# Reading a minibinder's interface with a transcriptional repressor

The binder covers a largely helical surface on a transcriptional repressor from Pseudomonadota. Aromatic rings and prolines offer nonpolar contact there, with charged side chains and a polar loop alongside.

Target sequence: MIQCGHAHHDHQHEDFIAIVERACKAKGLRLTEIRKRVLQLVAAEDKPVKAYDLLSQLGDERGRSTAPPTVYRALEFLLEHGFVHKIESLNAFVSCPHPQQPHRTQFLICDACQLTVELDDPVLDRQLQEQARKQGFRSNRQLVEVHGLCAQCQS

Starting binder, a 73-residue minibinder: SADDYERLRTVRLDGVEIEVLVNRAGERAYKFKNLEGYRVIAFDYEGELKIAVEDPSALSRLRERVADLLRRL

In silico complex, binder last:
Amino acid sequence: MIQCGHAHHDHQHEDFIAIVERACKAKGLRLTEIRKRVLQLVAAEDKPVKAYDLLSQLGDERGRSTAPPTVYRALEFLLEHGFVHKIESLNAFVSCPHPQQPHRTQFLICDACQLTVELDDPVLDRQLQEQARKQGFRSNRQLVEVHGLCAQCQS
Amino acid sequence: SADDYERLRTVRLDGVEIEVLVNRAGERAYKFKNLEGYRVIAFDYEGELKIAVEDPSALSRLRERVADLLRRL
């Protein structure tokens, strides 16, 4: 049985880190070593990385363990600047493939394997805004998390 | 370095083993190896208690228990 391996994501994630480094330089932000390390861990998975797993892994790294508050300060930096998103239903994090574009808060989540697909569908976004307007709502923030089963887990 | 933390002590309370960790800045973290079958990391962050549970679906059920145990340390 073939499992999804780390090798399938290394080159894509390395490209993403360079994009984030460039974005940080352009904005006068510092992608400190711990901020980069947290980003690397989140970006290395194609599924949400749980807060517990980040804290446990960074707390147990050989040679240097990182205190949980320091990890959380790095996470808050990454969240604030749109480099990662929080999946609220899972208390977990995913990297944002387009960190300088808002409106990527539409997710499909497999309940069996945690595969996460980020949708960037302006039609869906617009339809949600229209429905809110028809009800008299001013839409300030949208988050769509769709839980189900991916094709591989539907057996 | 200042971000490295060490085990300050291990406490057993109500049958729950809690590792108390501290870094050079005095920031504390608490590791629960088995709280109702779950591993838990808790820590003070900007005046608020942050709790990460191995299975996040258990967080709401375990939050009060974690807070109670830590208050008694």

On the target, one helix presents Tyr52, Leu55 and Ser56, and another presents Pro68, Pro69, Tyr72, Arg73 and Glu76. The loop containing Arg64 to Ala67 lies between them in sequence, and Lys50, Leu90 and Asn91 border the site. The binder meets this surface mainly with its β-strands and their loops.

All structures and binding changes here are computed, not measured in the lab. Each round mutates the running best, initially the starting binder, and is compared with it.

## Round 1: Asp3Gln/Asp4Phe

With Asp3Gln/Asp4Phe, predicted affinity is diminished versus the running best. Binder Asp3 touches and hydrogen-bonds to target Thr70, whereas glutamine keeps only the backbone hydrogen bond to target Ala67. Phe4 settles against target Arg64, but the salt bridge from binder Lys31 to target Asp60 disappears. Lost polar contacts may outweigh the new packing, though neither mutation is tested alone. The pair is dropped.

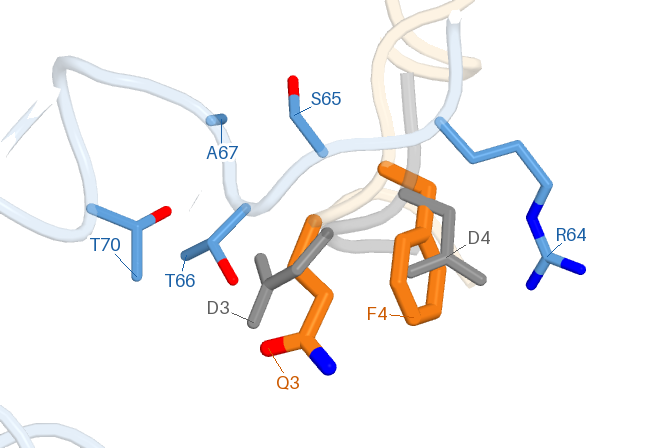
Asp3Gln/Asp4Phe beside target Arg64 to Ala67 and Thr70, with old side chains gray, new ones orange and target residues blue. Only one of the repeated predictions is pictured each time, with dashes for its possible hydrogen bonds; the description keeps to bonds found in a majority of the models.

## Round 2: Arg24Glu

For Arg24Glu, the computed call is no real difference. Neither side chain holds a steady contact with the target from this binder loop, which probably explains why reversing the charge matters so little. Some contacts elsewhere with target Ala67, Pro68 and Pro69 lapse without apparent cost. Arg24 stays.

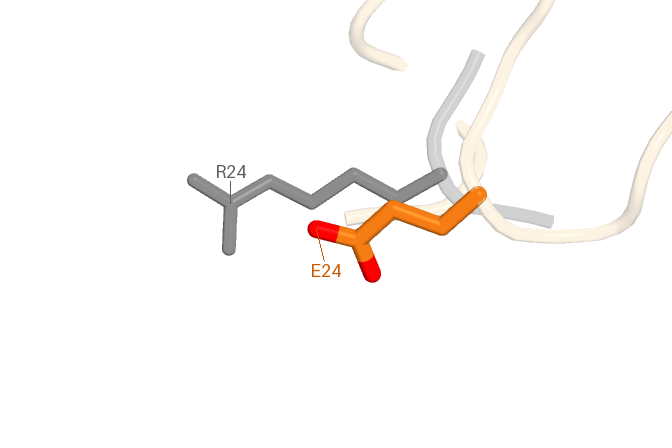
Arg24Glu, with the old binder laid onto the new pose and no target residue near enough to draw.

## Round 3: Ile51Met/Glu54Asn/Leu59Glu

Ile51Met/Glu54Asn/Leu59Glu renders the binder more potent at binding the target, as predicted. Binder Met51 only grazes target Asn91, as isoleucine did. Asn54 preserves the contact with target Tyr52 and adds a backbone hydrogen bond to target Lys50. In the binder's helix, Glu59 reaches and hydrogen-bonds to target Asn91, where leucine had no lasting partner.

The new polar links at the site's border are a plausible cause, but the credit cannot be divided. All three mutations enter the running best.

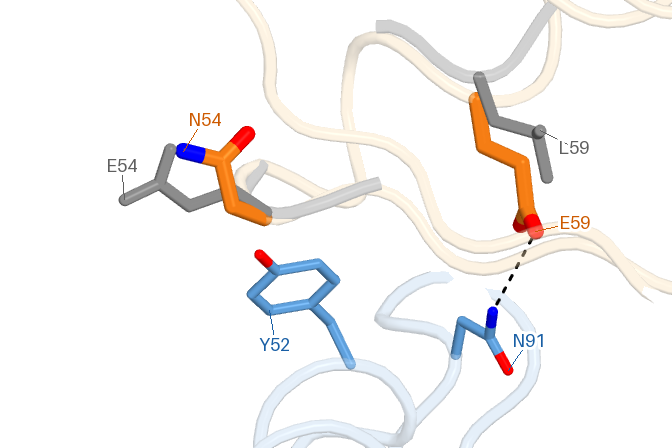
Glu54Asn and Leu59Glu with target Tyr52 and Asn91.

## Round 4: Glu27Gln

What happens to predicted binding with Glu27Gln is that it goes down. From the binder's third strand, Glu27 rests against target Pro69 and forms a salt bridge with target Arg73. Glutamine keeps neither contact. Because it has nearly the same shape but no charge, the comparison suggests that attraction to the arginine holds this side chain in place. Glu27 is kept.

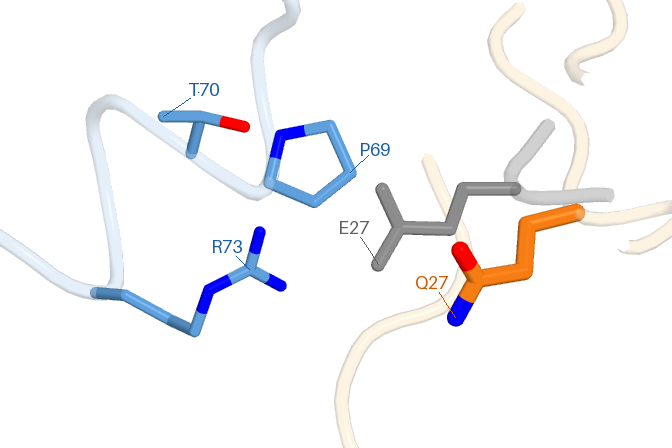
Glu27Gln with target Pro69, Thr70 and Arg73.

## Round 5: Asp4Glu/Ala29Pro

The Asp4Glu/Ala29Pro variant shows much poorer predicted binding. It cannot be placed reliably on the target, so its contacts are unknown. Beforehand, binder Asp4 only brushes target Ser65, while Ala29 lies against target Pro68. Proline lacks the backbone NH used in strand pairing, making Ala29Pro the likelier culprit, although the pair cannot prove it. Both are discarded.

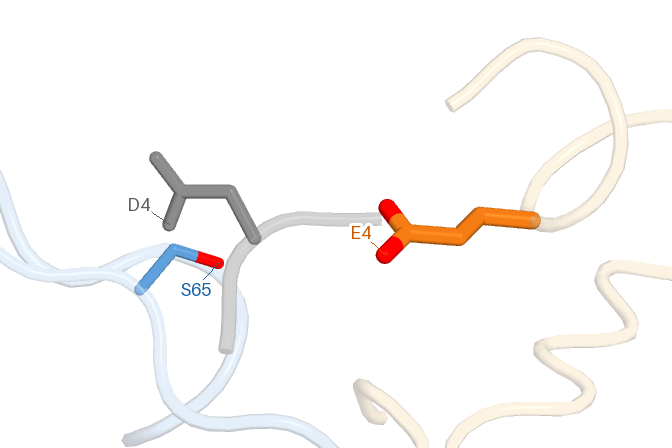
Asp4Glu near target Ser65, with the variant laid onto the earlier design's pose.

## Round 6: Ala29Lys/Arg39Asn

With Ala29Lys/Arg39Asn, predicted affinity falls far below the running best. Binder Lys29 still touches target Pro68. Asn39 still touches target Tyr52, but lacks the hydrogen bond that arginine makes in the running best. Binder Glu27 also loses target Pro69 and Arg73. A long, positive lysine two positions along the strand might displace or distract that glutamate. Neither mutation is retained.

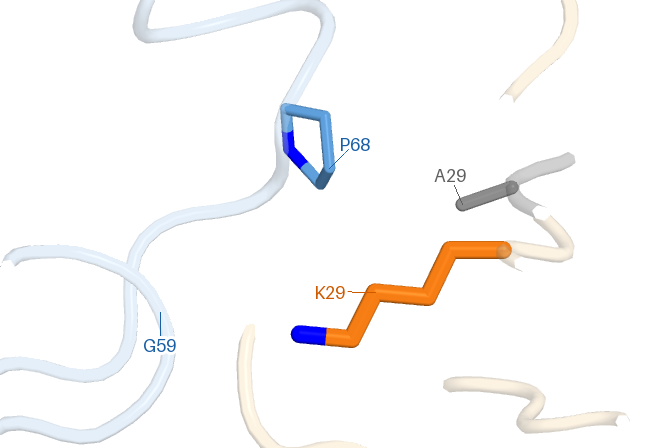
Ala29Lys with target Gly59 and Pro68.

## Round 7: Ala29Pro/Tyr45Lys/Pro56Ala

For Ala29Pro/Tyr45Lys/Pro56Ala, the computed call is far worse. No dependable binding arrangement emerges. Binder Tyr45 normally spans target Pro69, Tyr72, Arg73 and Glu76, hydrogen-bonding to the last, while Pro56 meets target Lys50 and Leu90. The variant removes both rings and again puts proline in a strand, so several explanations are open. The running best stands.

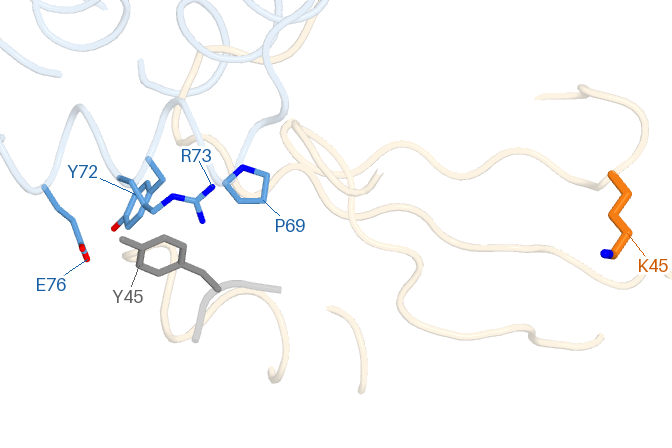
Tyr45Lys with target Pro69, Tyr72, Arg73 and Glu76, the variant laid onto the earlier design's pose.

## Round 8: Glu27Trp/Phe43Met/Tyr45Asn

Glu27Trp/Phe43Met/Tyr45Asn is predicted to render the binder far less potent at binding the target. Its position on the target is unresolved. Binder Phe43 ordinarily nestles among target Leu55, Pro68, Pro69 and Tyr72, beside Tyr45. Flat aromatic faces suit proline rings, and methionine and asparagine offer no such surface. Losing both aromatics along with the Glu27 salt bridge probably removes too much at once. The set is dropped.

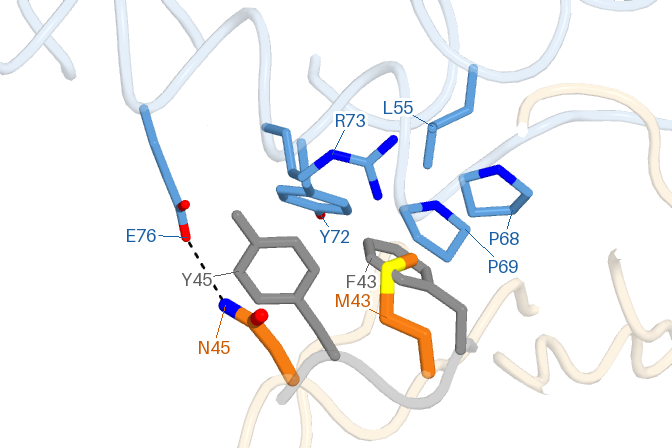
Phe43Met and Tyr45Asn with target Leu55, Pro68, Pro69, Tyr72, Arg73 and Glu76.

## Round 9: Tyr45Val

With Tyr45Val, predicted binding goes down. Valine suits a strand and still meets target Pro69 and Tyr72, but falls short of Arg73 and Glu76. Elsewhere, binder Ile41 gains target Pro68, binder Lys50 hydrogen-bonds to target Tyr72, and binder Glu46 no longer sits near the like-charged target Glu76. These apparent benefits do not compensate, suggesting that tyrosine's reach and polar tip matter. Tyr45 stays.

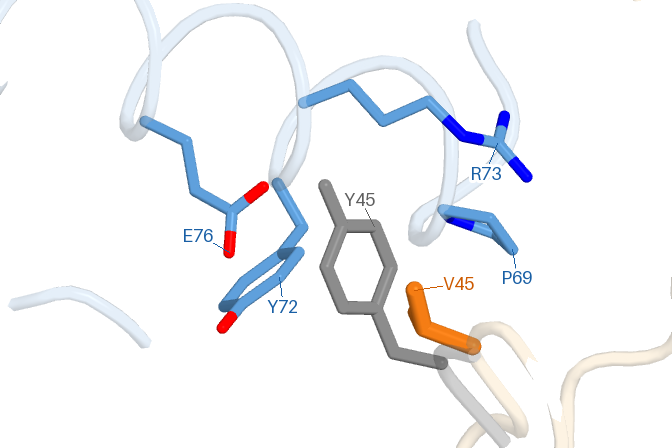
Tyr45Val with target Pro69, Tyr72, Arg73 and Glu76.

## Round 10: Phe43Ile/Asn54Phe

The Phe43Ile/Asn54Phe variant shows much poorer computed binding. There is no trustworthy complex to inspect. Branched isoleucine may not fill the nonpolar space that binder Phe43 occupies, while a bulky ring at position 54 could upset the loop's contacts with target Lys50 and Tyr52. Either could be responsible, and both are set aside.

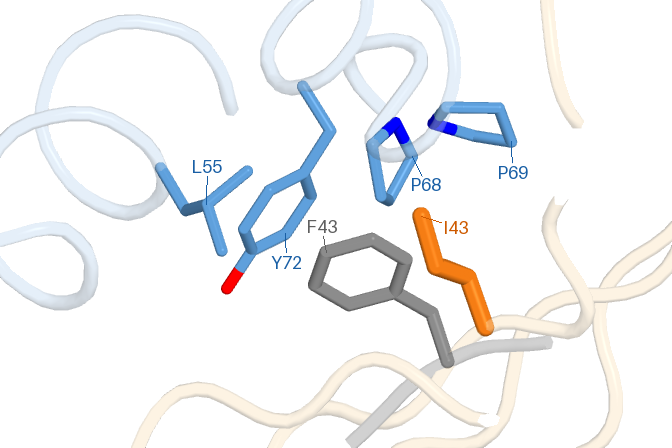
Phe43Ile with target Leu55, Pro68, Pro69 and Tyr72.

## Round 11: Ala29Leu/Phe43Trp/Ala52Leu

With Ala29Leu/Phe43Trp/Ala52Leu, predicted affinity is sharply diminished versus the running best. The variant finds no convincing placement. All three mutations enlarge binder side chains already touching the target: Ala29 at Pro68, Phe43 in the nonpolar center, and Ala52 against Ala51 and Tyr52. Crowding is a reasonable inference, since extra hydrophobic surface helps only where there is room. None is carried forward.

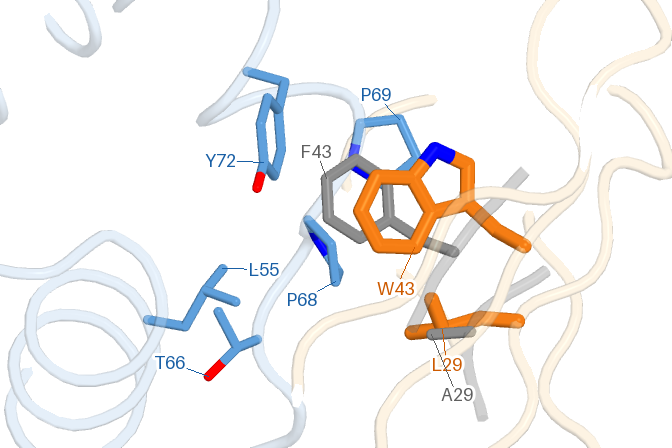
Phe43Trp and Ala29Leu with target Leu55, Thr66, Pro68, Pro69 and Tyr72.

## Round 12: Tyr45Trp

For Tyr45Trp, the computed call is far worse. Tryptophan covers target Pro69, Tyr72 and Arg73 but loses Glu76 entirely, and binder Glu27 slips off target Pro69. Valine also lost Glu76, yet cost less, so that loss is unlikely to be the whole explanation. The wider ring may also fit awkwardly. Tyrosine remains.

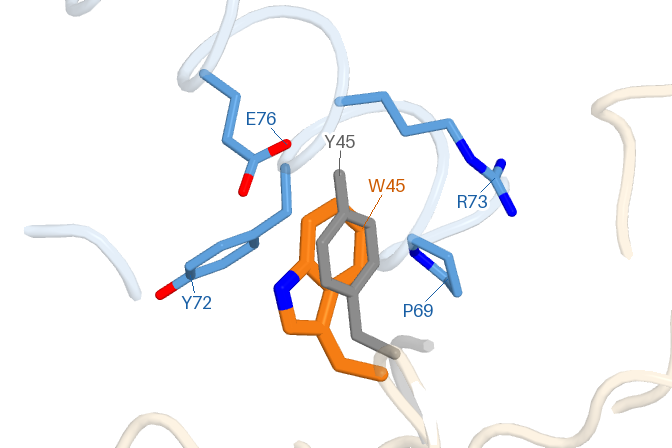
Tyr45Trp with target Pro69, Tyr72, Arg73 and Glu76.

## Round 13: Tyr45Asp/Lys50Arg/Asn54Asp

Tyr45Asp/Lys50Arg/Asn54Asp renders the binder far less potent in the prediction. Its new contacts cannot be read with confidence. Aspartate at binder position 45 removes the ring and could put a negative charge near target Glu76. That fits the position's earlier sensitivity, but changes to binder Lys50, which skims target Tyr72, and Asn54 may contribute. The running best is unchanged.

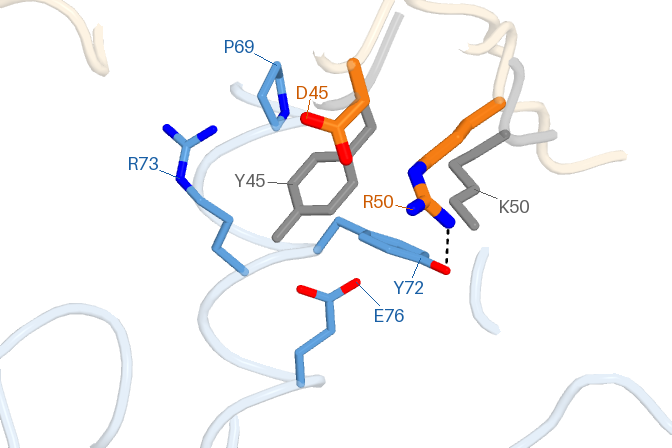
Tyr45Asp and Lys50Arg with target Pro69, Tyr72, Arg73 and Glu76.

## Round 14: Asn23Ser

With Asn23Ser, predicted binding goes up. Both side chains, on the binder's second strand, make only glancing contact with target Ala67, so direct contacts do not explain the gain. Binder Tyr5, however, now touches target Gly59 and forms a backbone hydrogen bond to target Ser65. The smaller serine may let this region settle closer. Ser23 joins the running best.

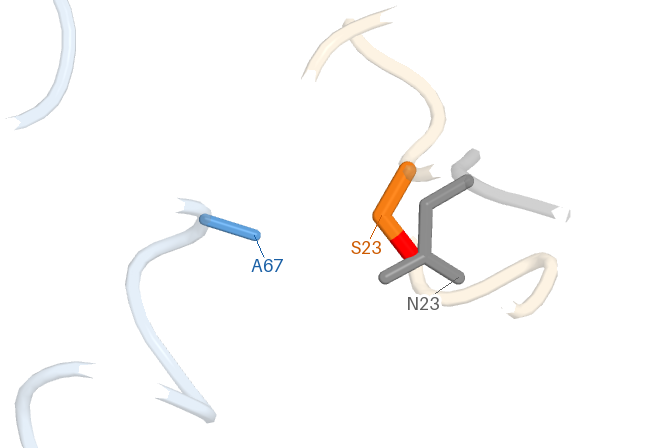
Asn23Ser with target Ala67.

## Round 15: Tyr5Gln/Leu8Glu

The Tyr5Gln/Leu8Glu variant shows better predicted binding. On the binder's first strand, Tyr5 lies against target Gly59 and Thr66 to Pro68. Gln5 gives up Gly59 and Pro68 but follows the target loop closely, hydrogen-bonding to Ser65 and the Thr66 backbone and pairing backbone to backbone with Ser65. Binder Asp3 also regains its backbone bond to target Ala67, although binder Lys31 loses its salt bridge and Glu59 its packing against target Asn91.

An amide can both donate and accept hydrogen bonds, which suits an exposed loop. Position 8 stays clear of the target, so Gln5 is the likelier contributor, but it is not isolated. Both mutations are carried forward.

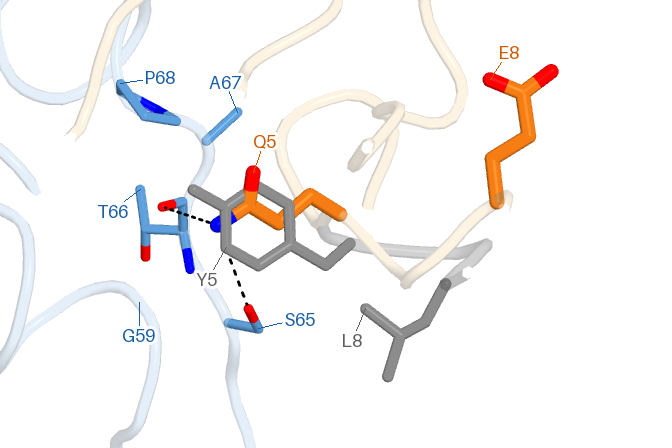
Tyr5Gln/Leu8Glu with target Gly59 and Ser65 to Pro68.

## Round 16: Arg39Tyr/Lys50Glu

With Arg39Tyr/Lys50Glu, predicted affinity is roughly retained from the running best. Binder Tyr39 touches target Tyr52 without arginine's hydrogen bond, and binder Glu50 contacts target Tyr72 despite the reversed charge. Salt bridges appear from binder Asp3 to target Arg64 and from binder Lys31 to target Asp60. These positions may be tolerant, or gains and losses may cancel. The pair is not adopted.

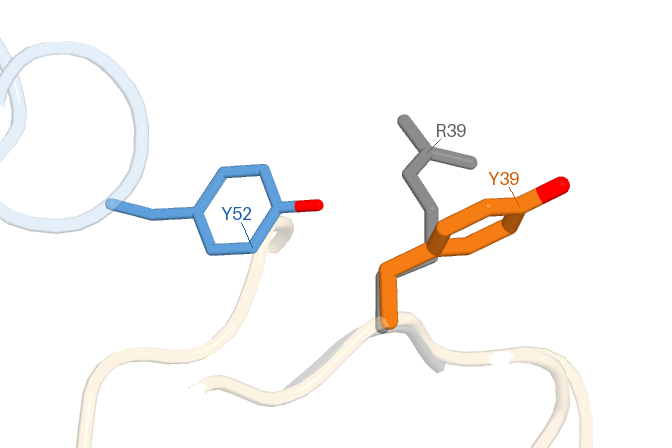
Arg39Tyr with target Tyr52.

## Round 17: Glu27Arg/Arg39His

For Glu27Arg/Arg39His, the computed call is worse. Binder His39 preserves both the packing and the hydrogen bond with target Tyr52. Arg27 loses target Pro69 and the salt bridge to target Arg73, whose charge it now shares. Together with round 4, this points to the missing acid as the probable cause. The pair is dropped.

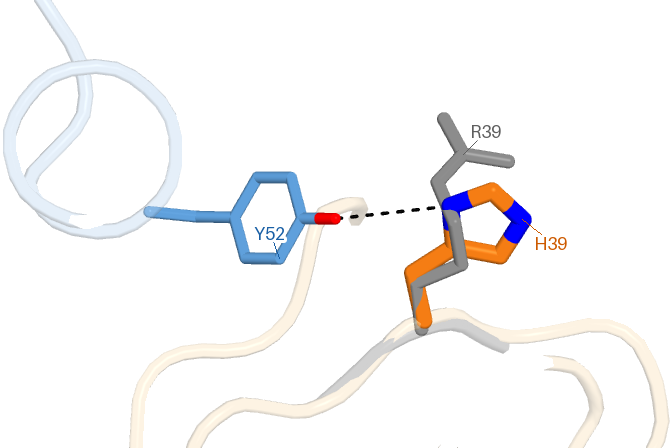
Arg39His with target Tyr52.

## The final design

The overall best is the round 15 design, carrying Tyr5Gln/Leu8Glu/Asn23Ser/Ile51Met/Glu54Asn/Leu59Glu. Its predicted binding is far better than the starting binder's, and its interface is modelled with confidence.

Final sequence: SADDQERERTVRLDGVEIEVLVSRAGERAYKFKNLEGYRVIAFDYEGELKMAVNDPSAESRLRERVADLLRRL

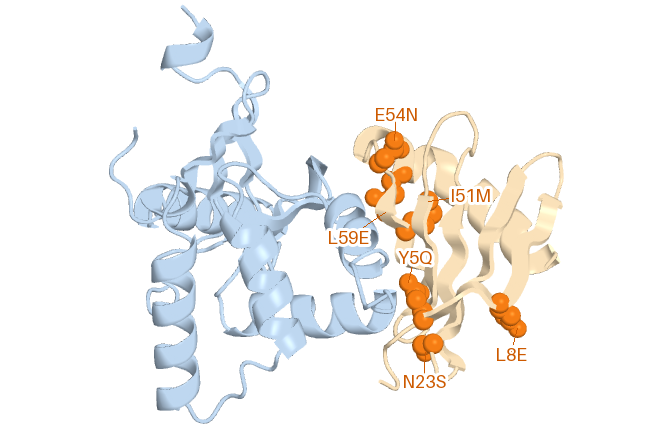
The whole final complex, with the target pale blue, the binder pale orange and side chains that differ from the start as orange spheres.

## What this target wants from a binder

The predictions favor an aromatic center with a close fit. Binder Phe43 sits among target Leu55, Pro68, Pro69 and Tyr72, flanked by Ile41 and Tyr45. Both smaller and larger replacements for Tyr45 lower predicted binding on their own. Its hydrogen bond to target Glu76 is absent from the final model, however, so shape may matter more than that bond. Phe43 and the small Ala29 and Ala52 also look worth keeping, though they were changed only in combinations.

Around that center, the predictions favor matched polar groups: an acid at binder position 27 for target Arg73, Asp3 and Gln5 along the target's Ser65 to Thr70 stretch, and a small serine at 23. Asn54 and Glu59, introduced together with Met51, supply links to target Lys50 and Asn91. Binder positions 24, 39 and 50 appear more forgiving.

The changes to avoid, on these predictions, are neutralizing or reversing Glu27, replacing the central aromatics, putting proline or a long side chain at position 29, and enlarging several close-fitting residues at once.